# Fitting a minibinder to a Sphingopyxis nucleotidyltransferase domain protein

The starting design is a helical, 92-residue minibinder that sits against a helix and a neighboring strand of its target, a nucleotidyltransferase domain protein from Sphingopyxis.

Target: MRVKHDAISLSVDDVRIAAEVLSPYADQIDRVSLYGSRAARTSRPGSDLDLLLSGPIDFRAMLNLGVAFEESDLSVAVDLKHERDLTDPRVRDEILKQCQLLFTRDDLLNLEQ

Starting binder: SELAERIVNKVVGEKREEIKRRGLDDAATMRRIREAAEEMLDGLQKGTLTWNKAESIINKVGAKIADPKDARFIKRILRRIARRLHDELQAQ

The binder's helix 3 sets Trp51 into a hydrophobic patch formed by target Phe59, Met62, Leu63 and Leu80. Its arginine-rich helix 4 follows the target helix, with salt bridges to target Arg60 and Glu71.

Nothing here is measured in a lab: every structure and outcome is computed. Each candidate is ranked against the parent sequence, meaning the best design so far.

## The loop and the start of helix 3

Problem: Binder Leu49, in a loop, rests on target Phe59. With phenylalanine in place of Leu49, does binding go down?

Solution: Yes, predicted binding falls sharply. The candidate has no reliable pose, though the ring may be a poor fit.

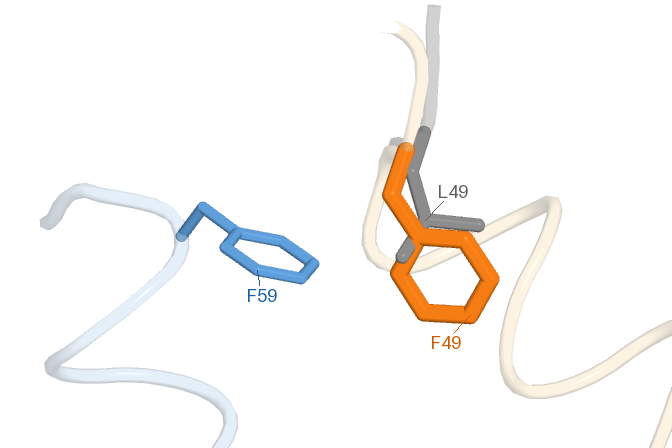
Phenylalanine (orange) in place of binder Leu49 (gray), beside target Phe59 (blue). In every panel, a dashed line is a polar contact in that particular model; the discussion ignores those that don't recur across predictions.

Problem: Does tryptophan in place of Leu49, at the same contact with target Phe59, lose or gain affinity?

Solution: It loses a great deal of predicted affinity. Its placement is uncertain too, hinting that this loop tolerates aromatic bulk badly.

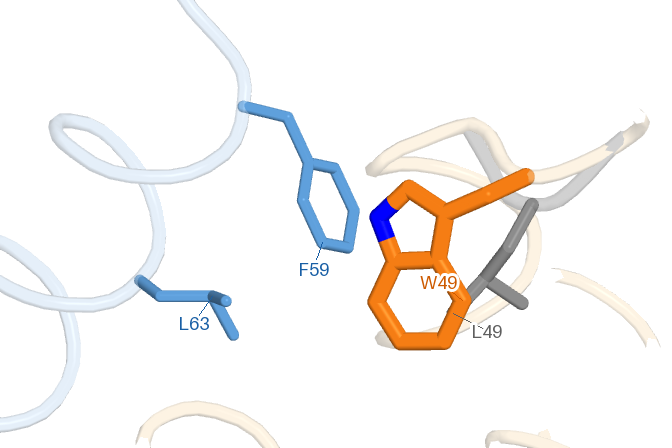
Tryptophan in place of binder Leu49, overlaid on the parent's pose, with target Phe59 and Leu63.

Problem: Binder Trp51 touches the hydrophobic patch and target Lys81, and hydrogen-bonds to the backbone of target Leu80. Does arginine in place of Trp51 enhance binding?

Solution: No, it greatly reduces modelled binding, and no dependable pose emerges. Putting a charge among nonpolar side chains is probably costly.

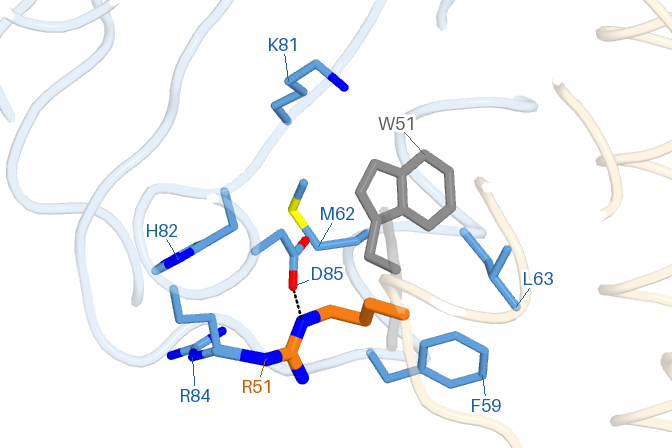
Arginine in place of binder Trp51, with target Phe59, Met62, Leu63 and Asp85.

Problem: Back beside target Phe59, is the smaller valine in place of binder Leu49 harmful or helpful?

Solution: Harmful in the prediction, though less so than the rings. The pose is again unresolved. Since larger and smaller residues both lose, leucine's particular shape seems to matter.

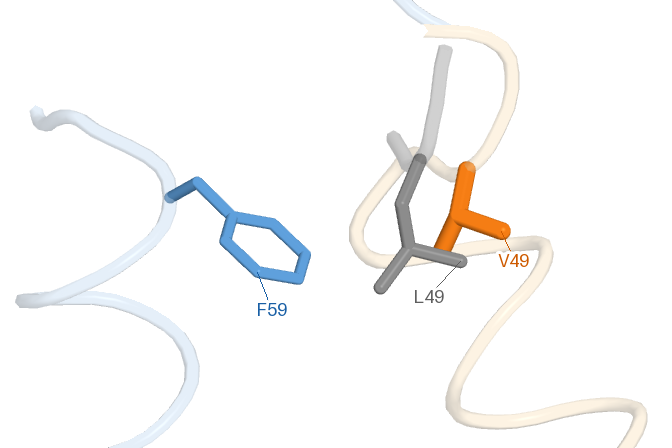
Valine in place of binder Leu49, with target Phe59.

## Along helices 3 and 4

Problem: Binder Glu55 lies near another negative charge, target Asp79. With serine in place of Glu55, does the binder hold on more tightly?

Solution: Seemingly not; its predicted grip stays similar, and the parent sequence stands. Serine grazes target Leu80, and binder Asn52's backbone gains a hydrogen bond to target Asp85. The repulsion apparently costs little.

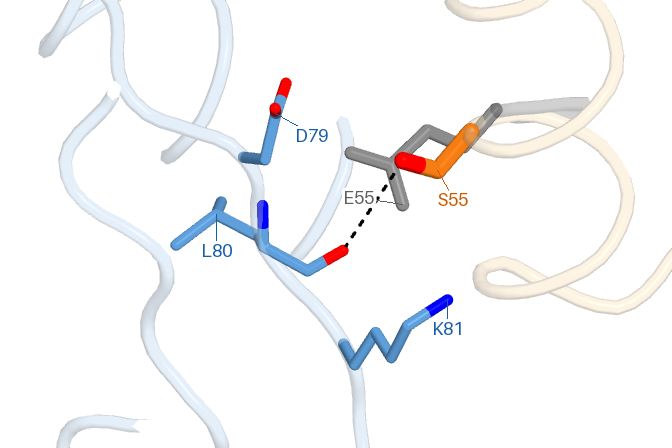
Serine in place of binder Glu55, with target Asp79, Leu80 and Lys81.

Problem: On helix 4, binder Arg72 leans on target Ala77. Does binding drop with tyrosine in place of Arg72?

Solution: Yes, computed binding drops. Arginine's charge or flexibility may matter near acidic target Glu70, but there is no trustworthy pose to check.

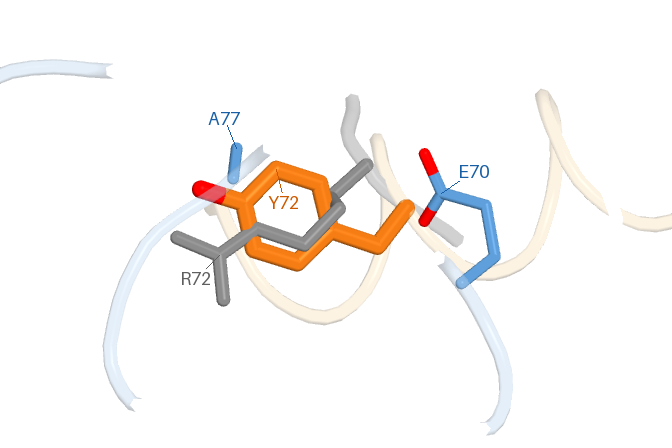
Tyrosine in place of binder Arg72, with target Glu70 and Ala77.

Problem: Binder Ala82 only just reaches target Leu63. Does valine in place of Ala82 lose or gain affinity?

Solution: Neither is predicted, so alanine stays. Valine sits more fully against Leu63 and binder Arg76 gains a salt bridge to target Glu70, without evident benefit.

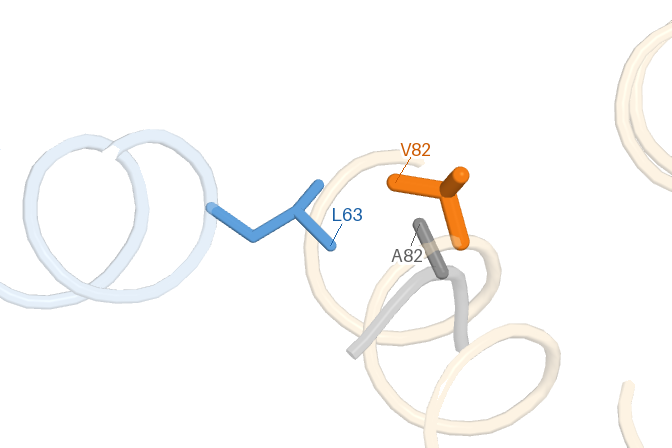
Valine in place of binder Ala82, with target Leu63.

Problem: Phenylalanine in place of binder Glu55 also removes the negative charge near target Asp79. Does it enhance binding?

Solution: No, it reduces predicted binding and leaves the pose in doubt. Serine removes the same charge harmlessly, so the bulky, nonpolar ring is the likelier culprit.

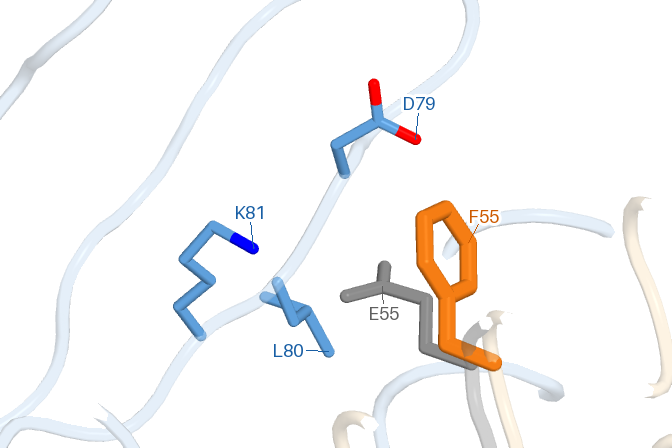
Phenylalanine in place of binder Glu55, with target Asp79, Leu80 and Lys81.

## The hydrophobic patch and the strand beside it

Problem: Binder Trp51 spans the patch from target Phe59 to Leu80. Is phenylalanine in place of Trp51 harmful or helpful?

Solution: Very helpful, by the prediction, and this candidate becomes the parent sequence. Phe51 nestles against target Met62, Leu63 and Leu80, giving up the hydrogen bond to Leu80. Among other shifts, binder Ala82 settles onto target Leu63, and binder Asn52's backbone bonds to target Asp85. The smaller ring may let the binder seat better.

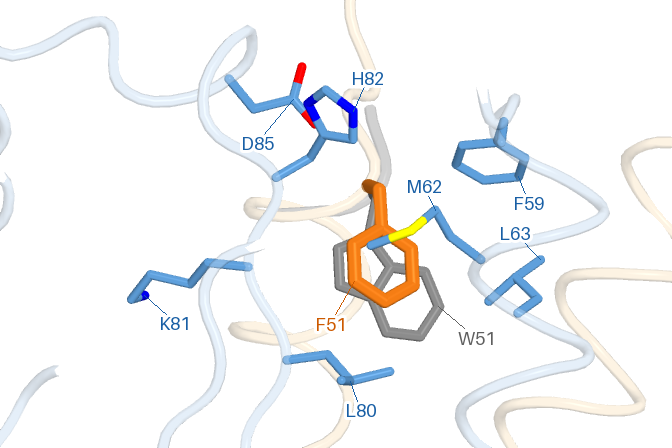
Phenylalanine in place of binder Trp51, with target Phe59, Met62, Leu63 and Leu80.

Problem: Binder Asn59, on helix 3, brushes target Asp79. Does aspartate in place of Asn59 tighten the hold?

Solution: Seemingly not; the modelled grip is similar, and the mutation is not kept. It puts like charges close together, but perhaps too peripherally to matter.

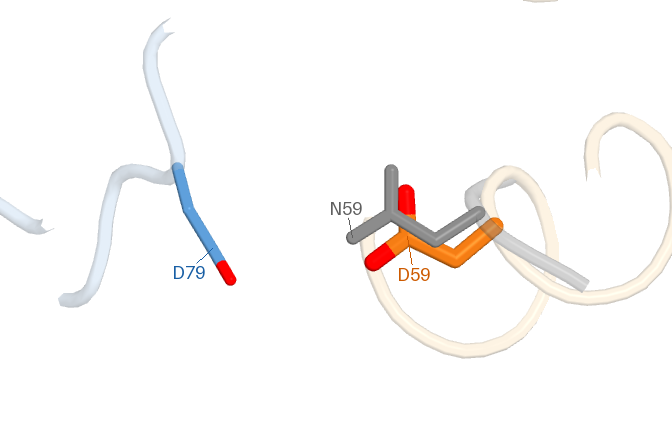
Aspartate in place of binder Asn59, with target Asp79.

Problem: Binder Glu55 now lightly touches target Leu63 and Leu80. With lysine in place of Glu55, does binding go down?

Solution: Yes, predicted binding falls steeply, although a positive charge might seem to suit target Asp79. With no credible pose, contacts cannot explain the loss.

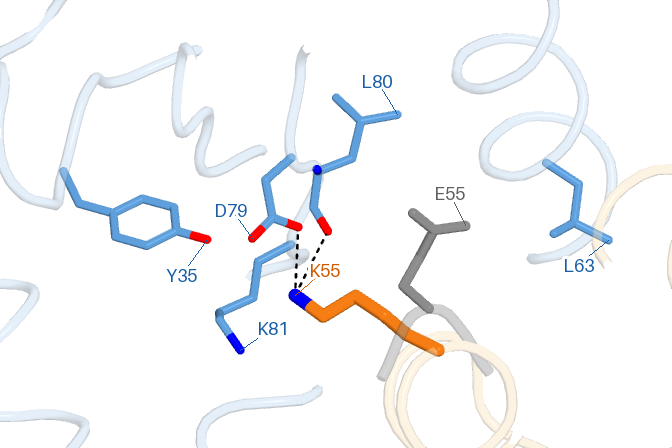
Lysine in place of binder Glu55, with target Tyr35, Leu63, Asp79 and Leu80.

## The target helix and the region around target Asp85

Problem: Binder Arg83 hydrogen-bonds to target Asn64 and presses against target Arg60, also positive. Does isoleucine in place of Arg83 lose or gain affinity?

Solution: It gains substantially in predicted affinity and joins Phe51 in the parent sequence. Ile83 contacts target Arg60, Leu63 and Asn64, while binder His86 regains contact with Arg60. Trading repulsion for nonpolar packing probably outweighs the lost hydrogen bond.

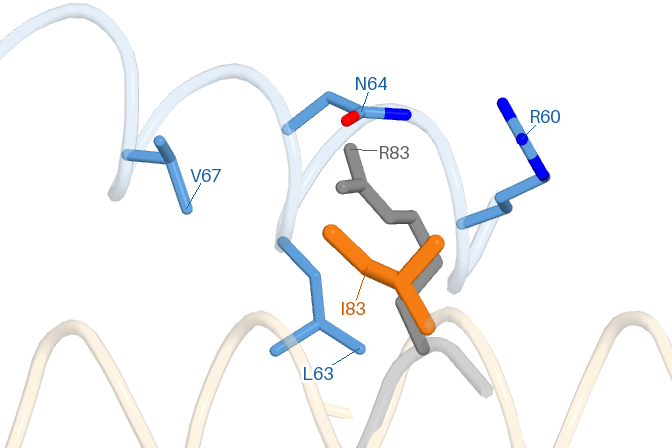
Isoleucine in place of binder Arg83, with target Arg60, Leu63, Asn64 and Val67.

Problem: Binder Asn52 lies against target Lys81 and Asp85, hydrogen-bonding to Asp85 and the backbone of target His82. Does arginine in place of Asn52 enhance binding?

Solution: No, it reduces computed binding. Arginine keeps only the packing against Asp85, and binder Thr50 and Phe51 lose their links to that residue. The short amide seems to support a polar network that a long side chain disrupts.

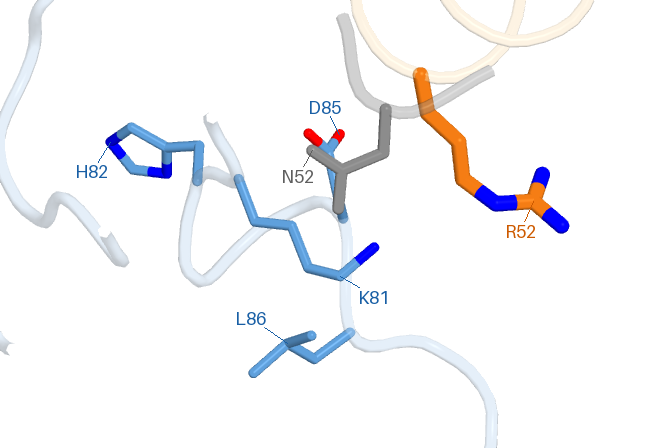
Arginine in place of binder Asn52, with target Lys81, His82 and Asp85.

Problem: Binder Phe51 meets target Met62, Leu63 and Leu80. Is leucine in place of Phe51 harmful or helpful?

Solution: Very harmful, as modelled. Leucine retains Met62 and Leu63 but loses Leu80 and the backbone hydrogen bond to target Asp85, and binder Asn52 lets go of target His82. Spanning this patch appears to take an aromatic ring.

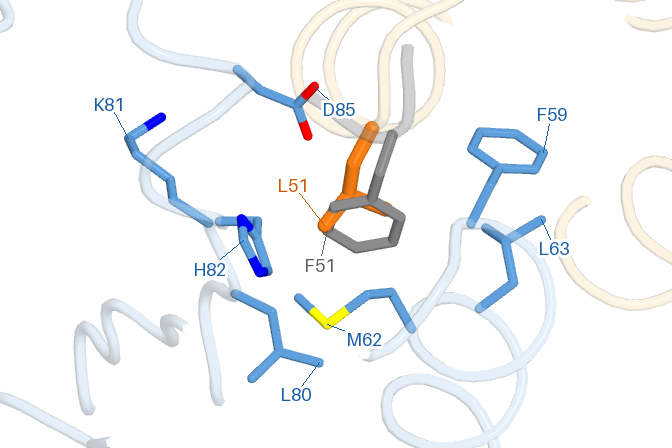
Leucine in place of binder Phe51, with target Met62, Leu63, Leu80 and Asp85.

Problem: Binder His86 sits on target Phe59 and Arg60. Does tyrosine in place of His86 give a tighter hold?

Solution: Seemingly not; the predicted grip stays similar, and histidine remains. Tyrosine touches the same residues, suggesting either ring can serve.

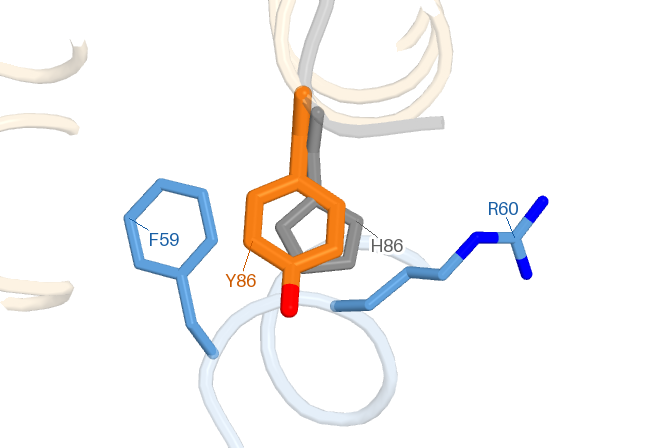
Tyrosine in place of binder His86, with target Phe59 and Arg60.

Problem: Binder Arg79 stretches across target Leu63, Gly66 and Val67. With phenylalanine in place of Arg79, does binding go down?

Solution: No, predicted binding goes up instead, and the mutation is kept. Phe79 retains those contacts and adds target Glu70. Among other shifts, binder Phe51 reaches target Phe59. Glycine has no side chain, so target Gly66 plausibly leaves a shallow hollow that suits a flat ring.

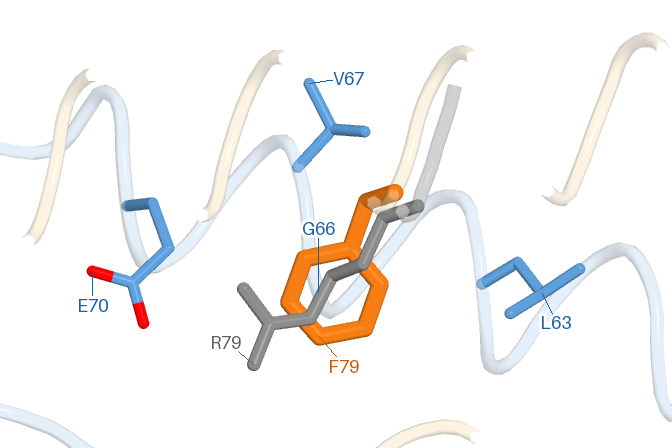
Phenylalanine in place of binder Arg79, with target Leu63, Gly66, Val67 and Glu70.

## The whole interface

The top-ranked design has phenylalanine in place of Trp51, isoleucine in place of Arg83 and phenylalanine in place of Arg79. Its interface is confidently modelled, and its predicted binding is far better than the starting design's.

Final binder: SELAERIVNKVVGEKREEIKRRGLDDAATMRRIREAAEEMLDGLQKGTLTFNKAESIINKVGAKIADPKDARFIKRILFRIAIRLHDELQAQ

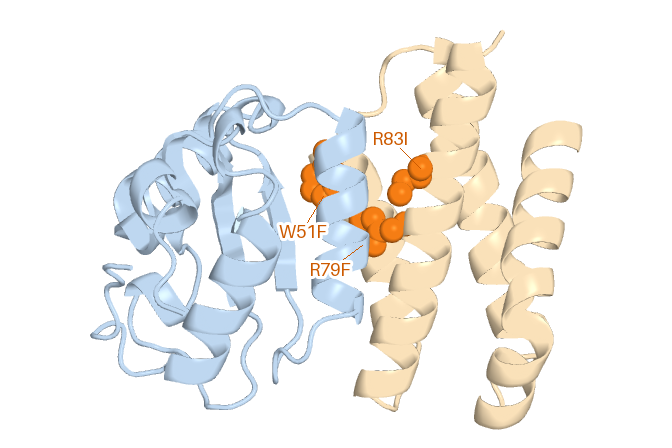
The final complex, with the target pale blue, the binder pale orange and the mutated side chains as orange spheres.

The predictions favor a well-fitted nonpolar center around target Leu63. On the binder, that means phenylalanine at 51, ahead of tryptophan, leucine or arginine, along with isoleucine at 83 beside target Arg60 and a flat ring at 79 over target Gly66.

Around that center, they favor keeping binder Leu49 against target Phe59 and binder Asn52 for its hydrogen bonds to target His82 and Asp85. They also favor binder Arg72, which ends up bonded to the target's backbone and Glu70. Binder positions 59, 82 and 86 tolerate the mutations tried.

They argue against aromatics or valine at 49, arginine at 52, tyrosine at 72, and phenylalanine or lysine at 55, where glutamate or serine will do. Along the target's strand, a nearby acid is not reason enough to add a positive charge.